# Fitting a nanobody to a VapC family toxin

The surface this nanobody covers is a patchwork of helices and loops, where charged side chains sit among histidines, prolines, leucines and phenylalanines. It belongs to our target, a type II toxin-antitoxin system VapC family toxin from unclassified Ekhidna.

Target sequence: MEKNNLLIDSQILIWSQHEPEKLSKKARDFLLDDRLIKWVSVVSIWELTVKITKGTLKFDFNWNHLFENQPFELLKVEVNHIDKTRTLPFIHKDPFDRLLIAQSIVEGIPLITSDKQIQLYDFPHFKA

Starting nanobody: EVQLVESGGGLVQAGGSLRLSCVASGITVSRNTLAWYRQPPGNERDWVATITIYQTRYADSVKGRFTVSRDNAKNTLYLQMNSLEPEDTATYYCWDYWNDIWGQGTLVTVSS

Predicted structure:
């Protein structure tokens, strides 16, 4: 069976690992749907690692556990993802979120997000 | 096959204590995200507590009264319920988040 794809934003990833009770029923149903391939971008890993190092995020992550024991796949960053950010409107200014949006657009993988600024972009996404 | 079996429910007086058990098979409780939910009579399921590999979290209504623990040797998750109130009356369910598997539940009745 061919499966559809879903790209997970950083906040949804945080909730899924540390505070799953905060996920909306819709977001939870998407994460638990085994017909969907759930992608976690290297961009999100980088963003979260930066925040942990700065001390602005108190949550930790075991990336091996996540990819080995949970239904997530790793999405790598490619040059064309980065290049796409040049044409994104300046609605959202955070370079991590802009790159995640660009990856979603280039790969044709809908992004699930609770970030209202990301939701203003014209691309396939699901509101968490 | 993943299975969760709750036990330990019963009738208890207000102010009393009970310990619920959730015996798991097909998963390892120490490496999974598990939760306790409860369904009061005639109501929706309410979140009680979540345990991940990182931490345990509790609903505000049960903080300081309920404690989640686990016995890795018995592959069992526990919910210790102290200072029980009639509002705690519910069927309590253990839930495996990533497998979306619920146990059959165990009834707790707290009499005034």
């Amino acid at each position: 069976m061919e499966k559809n794809n879903l790209l997970i934003d950083s906040q949804i990833l945080i909730w899924s690992q540390h505070e799953p009770e905060k996920l909306s029923k819709k977001a939870r149903d998407f994460l638990l749907d085994d017909r969907l391939i759930k992608w976690v971008s290297v961009v999100s890993i980088w963003e979260l690692t930066v925040k942990i190092t700065k001390g602005t995020l108190k949550f930790d992550f075991n990336w091996n556990h996540l990819f080995e024991n949970q239904p997530f796949e790793l999405l790598k960053v490619e040059v064309n993802h980065i290049d796409k950010t040049r044409t994104l409107p300046f609605i959202h200014k955070d370079p991590f979120d802009r790159l995640l949006i660009a990856q979603s657009i280039v790969e044709g993988i809908p992004l699930i997000t609770s970030d209202k600024q990301i939701q203003l972009y014209d691309f396939p996404h699901f509101k968490a | 096959e993943v299975q969760l079996v709750e036990s330990g429910g019963g009738l208890v007086q207000a102010g009393g204590s009970l310990r619920l058990s959730c015996v798991a098979s097909g998963i390892t409780v120490s490496r999974n995200t598990l939760a306790w939910y409860r369904q009061p009579p005639g109501n929706e399921r309410d979140w009680v507590a979540t345990i991940t590999i990182y931490q345990t979290r509790y609903a505000d209504s049960v903080k300081g009264r309920f404690t989640v623990s686990r016995d890795n040797a018995k592959n069992t998750l526990y919910l210790q319920m102290n200072s029980l109130e009639p509002e705690d009356t519910a069927t309590y369910y253990c839930w495996d988040y990533w497998n979306d598997i619920w146990g059959q539940g165990t009834l707790v009745t707290v009499s005034s």

The structures are computed rather than measured, and every verdict on binding is a prediction from the modelled interface. Each step alters the working design, meaning the best so far. Residues are numbered sequentially along each chain, not by an antibody scheme.

## Step 1: Tyr54 to Phe, Tyr97 to Arg

Q: Binder Tyr54, in CDR2, lies against target Gln17, His18, Asp60, Phe61 and Asn62, hydrogen-bonding to the Asn62 backbone. Binder Tyr97, in CDR3, touches target Pro20, Leu23 and Arg28. What happens with Phe and Arg in their places?

A: The pair is predicted to destabilize the complex greatly and is dropped. No reliable binding pose emerges. Either the missing hydroxyl or the new charge could be responsible.

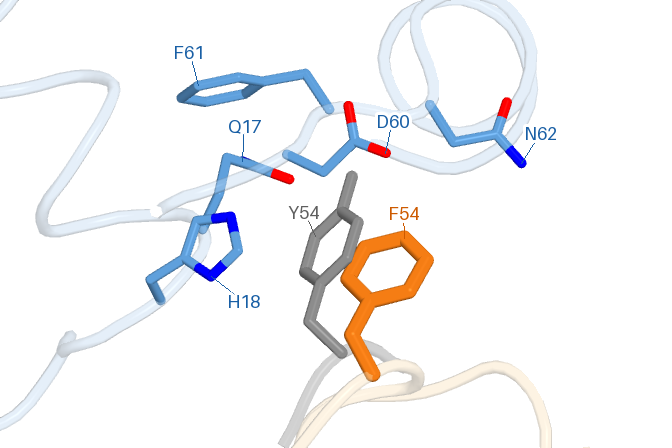
Tyr54 (gray) to Phe (orange), overlaid on the earlier pose, with target Gln17, His18 and Asp60 to Asn62 in blue. Here and below, any dashes link polar atoms that lie close in one sampled model; a bond that most other predictions lack is treated as absent in the text.

## Step 2: Trp98 to Met

Q: The binder's CDR3 sets Trp98 against target Ser16, Gln70, Pro71 and Phe72. How does Met compare?

A: Predicted stability is essentially unchanged, and Trp stays. Met touches target Leu32 instead, while binder Asp100 leaves that residue and sits near the like-charged target Asp29. The new hydrophobic contact may offset the losses.

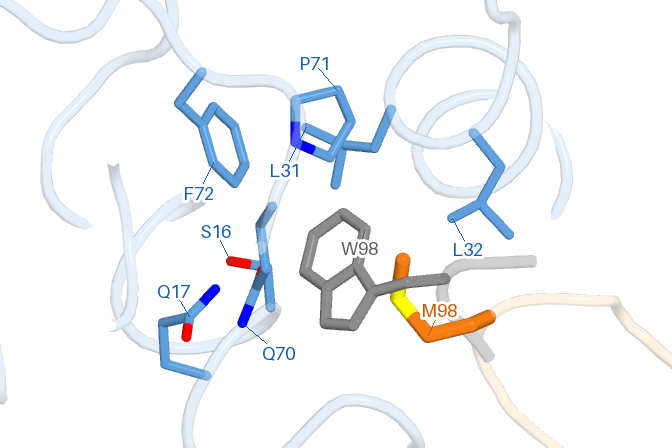
Trp98 to Met, with target Ser16, Leu32 and Gln70 to Phe72.

## Step 3: Tyr54 to Asp

Q: Binder Tyr54 spans the target segments around His18 and Phe61. What does Asp do there?

A: It is predicted to destabilize the complex severely, so Tyr remains. The variant has no dependable pose; a short, charged side chain probably cannot replace the ring beside target Asp60.

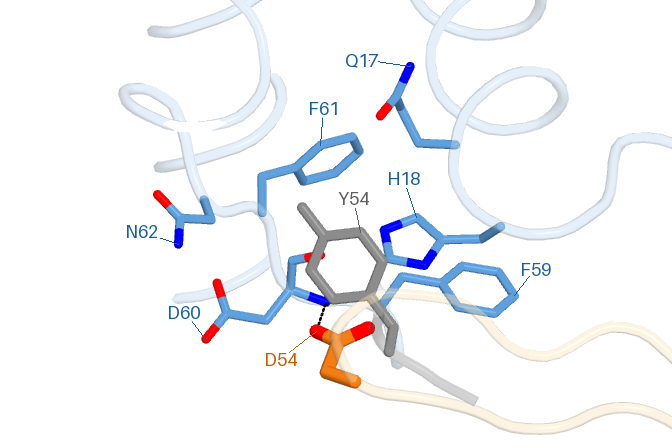
Tyr54 to Asp, with target Gln17, His18 and Phe59 to Asn62.

## Step 4: Gln55 to Asn

Q: In CDR2, binder Gln55 hydrogen-bonds to the backbone and side chain of target His18. What if it shortens to Asn?

A: This substitution is predicted to stabilize the complex greatly and enters the working design. Asn keeps only the backbone bond. Binder Trp98 gains target Leu31, while binder Thr50 loses its hydrogen bond to target Glu21 and binder Tyr97 leaves target Leu23. The contacts do not readily explain so large a gain.

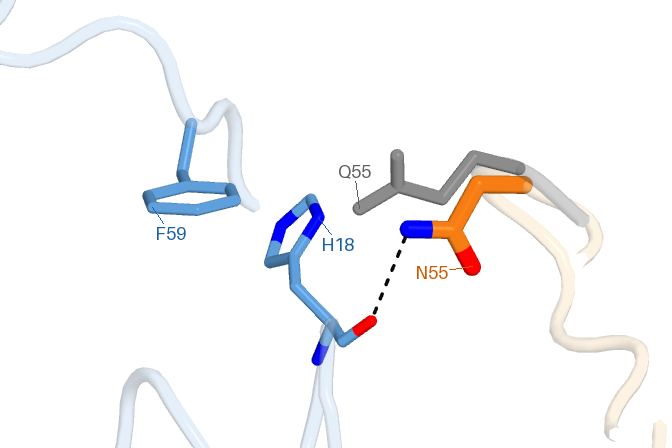
Gln55 to Asn, with target His18 and Phe59.

## Step 5: Tyr54 to Met

Q: Binder Tyr54 now rests on target Gln17, His18, Phe61 and Asn62. How does flexible Met fare?

A: Met is predicted to destabilize the complex sharply and is discarded. No convincing pose results, suggesting that hydrophobic character alone is insufficient here.

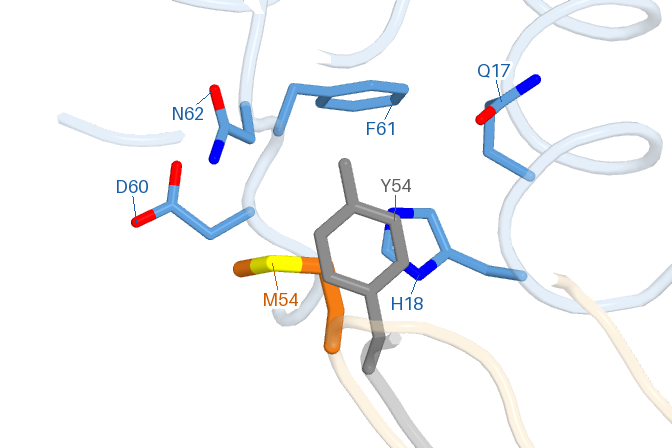
Tyr54 to Met, with target Gln17, His18 and Asp60 to Asn62.

## Step 6: Thr50 to Lys, Tyr54 to Leu

Q: In the binder's CDR2, Thr50 touches target Pro20 and Tyr54 bonds to the target's Asn62 backbone. What do Lys and Leu bring?

A: A large destabilization is predicted, and neither is kept. The pose is uncertain. Lys may crowd target Pro20, and Leu cannot supply tyrosine's hydrogen bond.

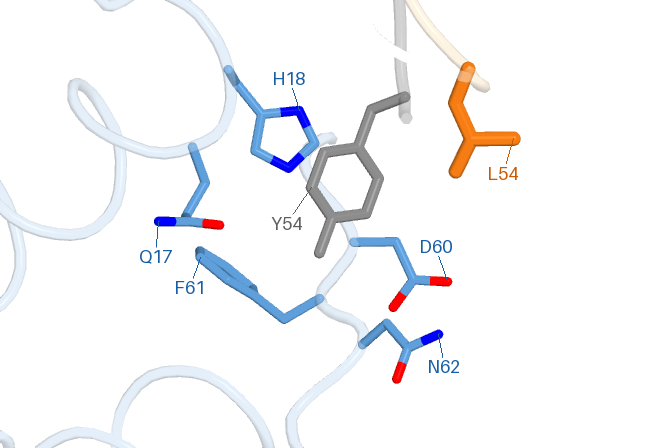
Tyr54 to Leu, overlaid on the earlier pose, with target His18, Phe61 and Asn62.

## Step 7: Arg31 to Leu, Tyr97 to Met

Q: Binder Arg31, in CDR1, hydrogen-bonds to target Asn69 and, through its backbone, to target His65. Binder Tyr97 now touches target Pro20, Arg28 and Leu32. What follows with Leu and Met?

A: Together they are predicted to stabilize the complex, and both are carried forward. Leu keeps the backbone bond and leans on target His65, while Met retains only target Pro20. Binder framework residue Tyr37 gains a hydrogen bond to target Arg28, perhaps because Met leaves room, though neither substitution can take sole credit.

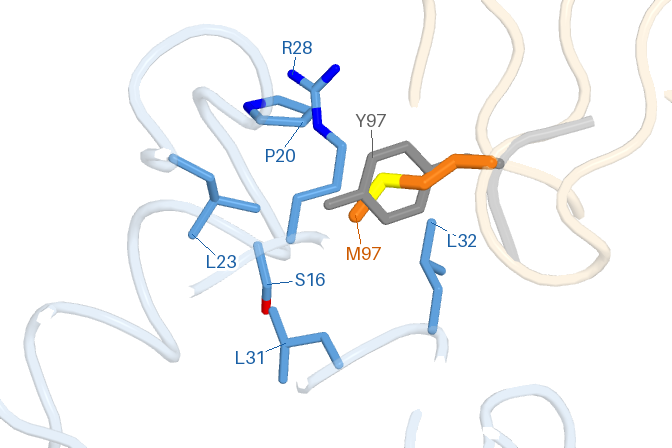
Tyr97 to Met, with target Pro20, Leu23, Arg28 and Leu32.

## Step 8: Asn55 to Ser, Arg57 to Lys

Q: Binder Asn55 bonds to the target's His18 backbone, and its CDR2 neighbour Arg57 forms salt bridges with target Glu19 and Glu21, near Lys22. How do Ser and Lys compare?

A: They are predicted to destabilize the complex, so the working design stands. Ser makes no lasting contact, and Lys touches target Glu19 without the salt bridges. Either loss could matter.

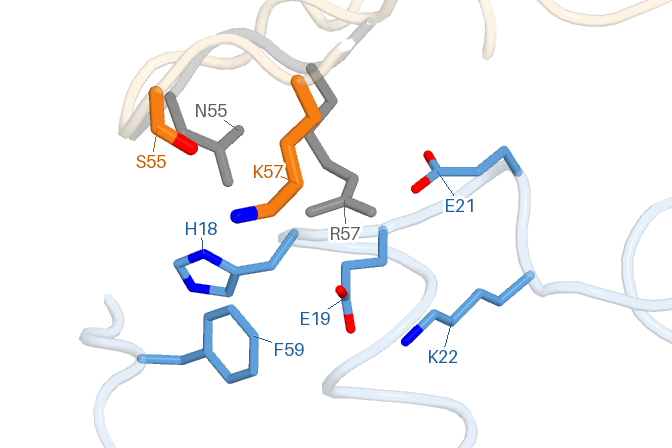
Asn55 to Ser and Arg57 to Lys, with target His18, Glu19, Glu21 and Lys22.

## Step 9: Ile53 to Val, Tyr54 to Arg

Q: In the binder's CDR2, Ile53 rests on target His65 and Tyr54 on the patch around target Phe61. What about Val and Arg?

A: This combination is predicted to destabilize the complex heavily and is set aside. Without a trustworthy pose the cause is unclear, though Arg may be a poor stand-in for the ring.

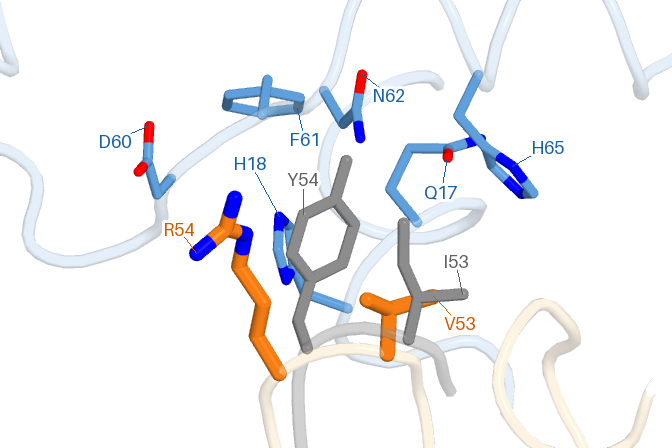
Ile53 to Val and Tyr54 to Arg, with target His18, Phe61, Asn62 and His65.

## Step 10: Thr50 to Ile, Trp98 to Arg

Q: Binder Thr50 meets target Pro20, while binder Trp98 now reaches target Ser16, Leu31, Leu32, Gln70, Pro71 and Phe72. What do Ile and Arg do?

A: The complex is predicted to be far less stable, and both are dropped. No reliable pose is found. Charge among those largely nonpolar residues may be costly, but Ile could contribute too.

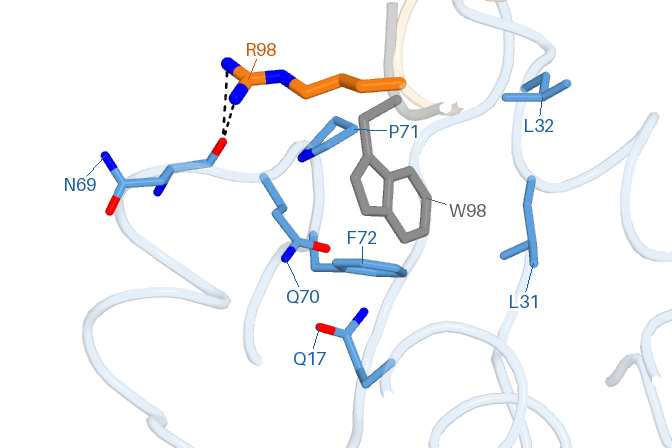
Trp98 to Arg, with target Leu31, Leu32 and Asn69 to Phe72.

## Step 11: Met97 to Tyr, Asp100 to Glu

Q: In the binder's CDR3, Met97 touches target Pro20 and Asp100 touches target Leu32. What if Tyr returns and the acid lengthens?

A: The substitutions are predicted to destabilize the complex strongly and are not adopted. Tyr reaches target Pro20, Arg28 and Leu32, and Glu stays on Leu32, but binder Trp95 loses target Arg28. Tyr may compete with Trp95, or the longer acid may fit poorly.

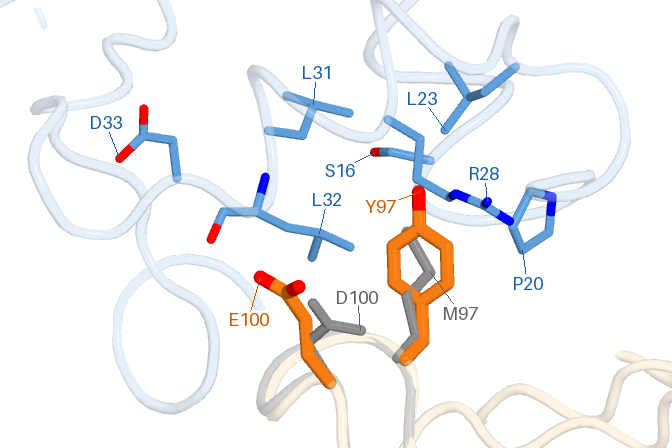
Met97 to Tyr and Asp100 to Glu, with target Pro20, Arg28, Leu32 and Asp33.

## Step 12: Tyr54 to Thr, Met97 to Phe

Q: Binder Tyr54 stretches from target His18 to Asn62, and binder Met97 sits on target Pro20. How do Thr and Phe fare?

A: The prediction is a greatly destabilized complex, leaving the working design as it was. Thr only hydrogen-bonds to target His18, while Phe touches target Pro20, Leu23 and Arg28. Binder Tyr37 and Asn55 lose their hydrogen bonds, and new contacts from binder Thr33 and Thr50 apparently cannot compensate.

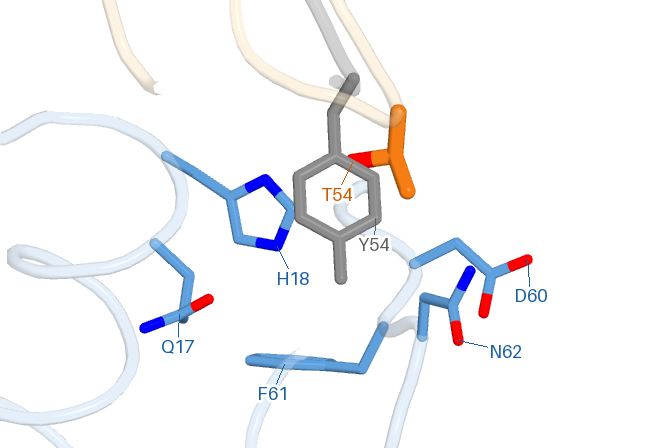
Tyr54 to Thr, with target Gln17, His18 and Asp60 to Asn62.

## Step 13: Tyr54 to Asn

Q: Binder Tyr54 combines broad packing with a bond to the target's Asn62 backbone. What happens with a small amide?

A: Asn is predicted to destabilize the complex severely, so Tyr stays. It touches only target His18. Farther away, binder Tyr37 loses target Arg28, and binder Trp95 and Trp98 lose target Leu32, suggesting that Tyr54 helps seat the whole nanobody.

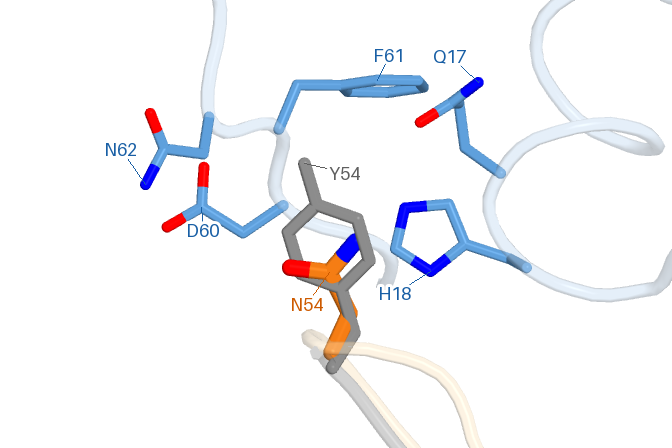
Tyr54 to Asn, with target Gln17, His18 and Asp60 to Asn62.

## Step 14: Asn32 to Gln, Asp100 to Asn

Q: Binder Asn32, in CDR1, has no persistent target contact, and binder Asp100 lies against target Leu32. What do Gln and Asn change?

A: The pair is predicted to stabilize the complex, and both join the working design. The contacts stay the same and so offer no explanation. Removing a charge beside the leucine may help, but that substitution is not tested alone.

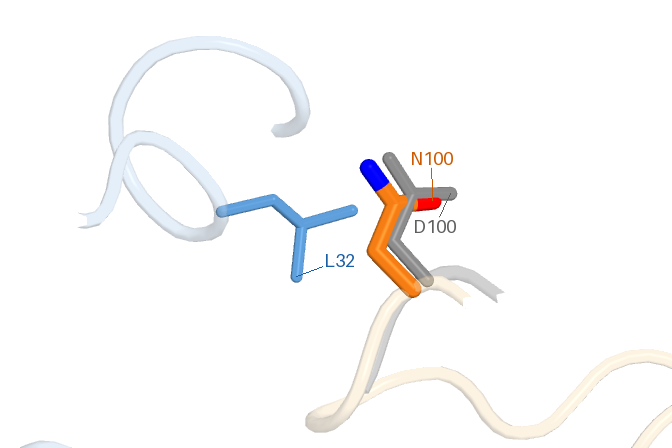
Asp100 to Asn, with target Leu32.

## Step 15: Thr33 to Leu, Tyr54 to Val

Q: Binder Thr33, in CDR1, grazes target Pro20, while binder Tyr54 covers the patch around target His18 and Phe61. What about Leu and Val?

A: They are predicted to destabilize the complex greatly and are discarded. Leu settles against target Gln17 and Pro20, but Val merely brushes target His18 and Asp60, and binder Tyr37 and Asn55 lose their hydrogen bonds. The losses seem to outweigh the added packing.

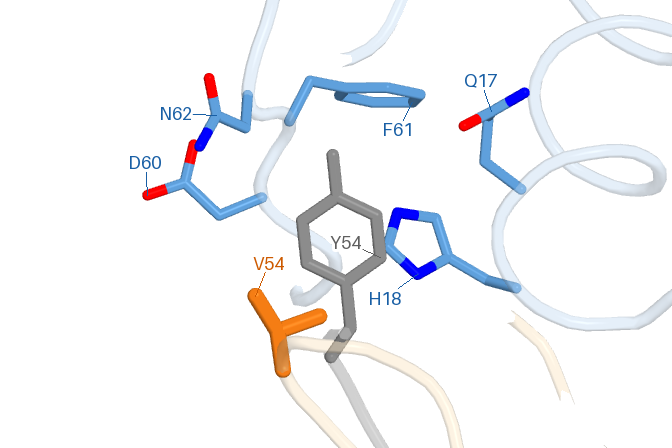
Tyr54 to Val, with target Gln17, His18 and Asp60 to Asn62.

## Step 16: Asn55 to Ser

Q: Binder Asn55 hydrogen-bonds to the target's His18 backbone. What does Ser do by itself?

A: On its own, Ser is predicted to destabilize the complex, and Asn is retained. Ser holds no steady contact, probably because it is too short. This could also account for some of the decline in step 8.

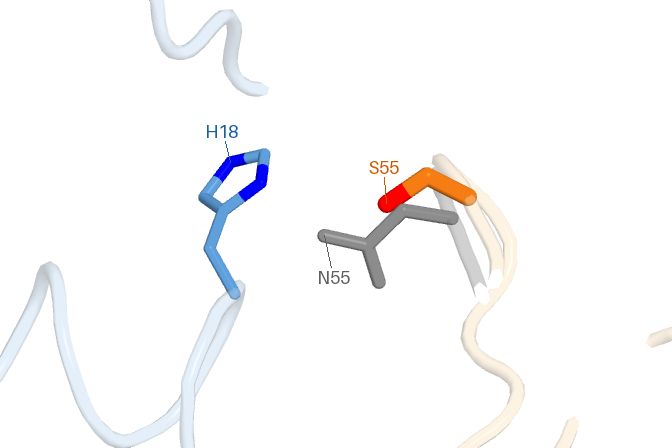
Asn55 to Ser, with target His18.

## Step 17: Tyr54 to Lys, Arg57 to Lys

Q: Binder Tyr54 bonds to the target's Asn62 backbone, and binder Arg57 pairs with target Glu19 and Glu21. What if both become Lys?

A: A much less stable complex is predicted, and neither is kept. No dependable pose emerges. Losing Tyr54 could be enough, so the part played by position 57 is unknown.

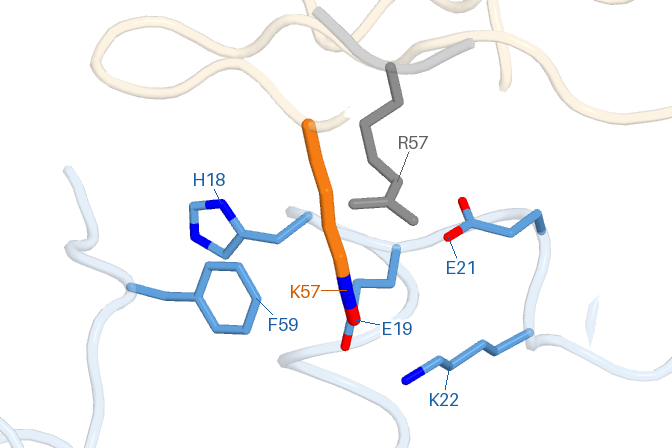
Arg57 to Lys, with target Glu19, Glu21 and Lys22.

## What this target wants

The best design comes from step 14 and is predicted to form a far more stable complex than the start. It carries Arg31 to Leu, Asn32 to Gln, Gln55 to Asn, Tyr97 to Met and Asp100 to Asn.

Final nanobody: EVQLVESGGGLVQAGGSLRLSCVASGITVSLQTLAWYRQPPGNERDWVATITIYNTRYADSVKGRFTVSRDNAKNTLYLQMNSLEPEDTATYYCWDMWNNIWGQGTLVTVSS

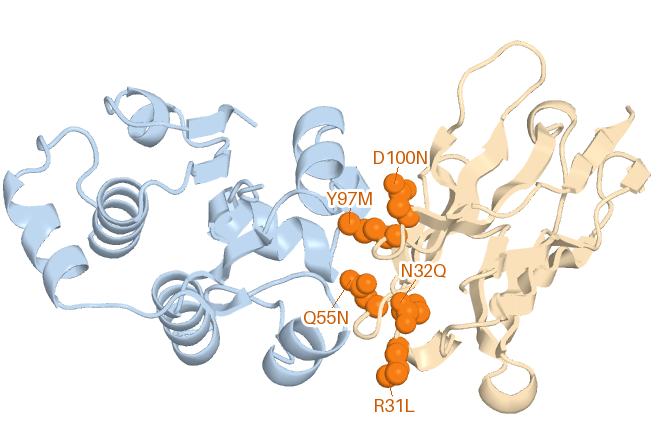
The final complex, with the target pale blue, the binder pale orange and side chains that differ from the start as orange spheres.

Above all, the predictions favor Tyr at binder position 54, packed between the target's His18 and Phe61 segments and bonded to the Asn62 backbone. Asp, Met and Asn each carry a large predicted cost, as does every pair that removes this tyrosine. Beside it, Asn55 is preferred over Gln or Ser at the target's His18 backbone. Binder Arg57 supplies salt bridges to target Glu19 and Glu21, though it is never changed alone.

In CDR3, the predictions favor nonpolar packing: binder Trp95 on target Arg28 and Leu32, and Trp or Met at binder position 98. Binder Met97 is favored together with Leu31, and neutral Asn100 together with Gln32.

They argue against replacing binder Tyr54 or shrinking position 55 to Ser. From paired substitutions only, they also disfavor binder Ile50 with Arg98, and Tyr97 with Glu100.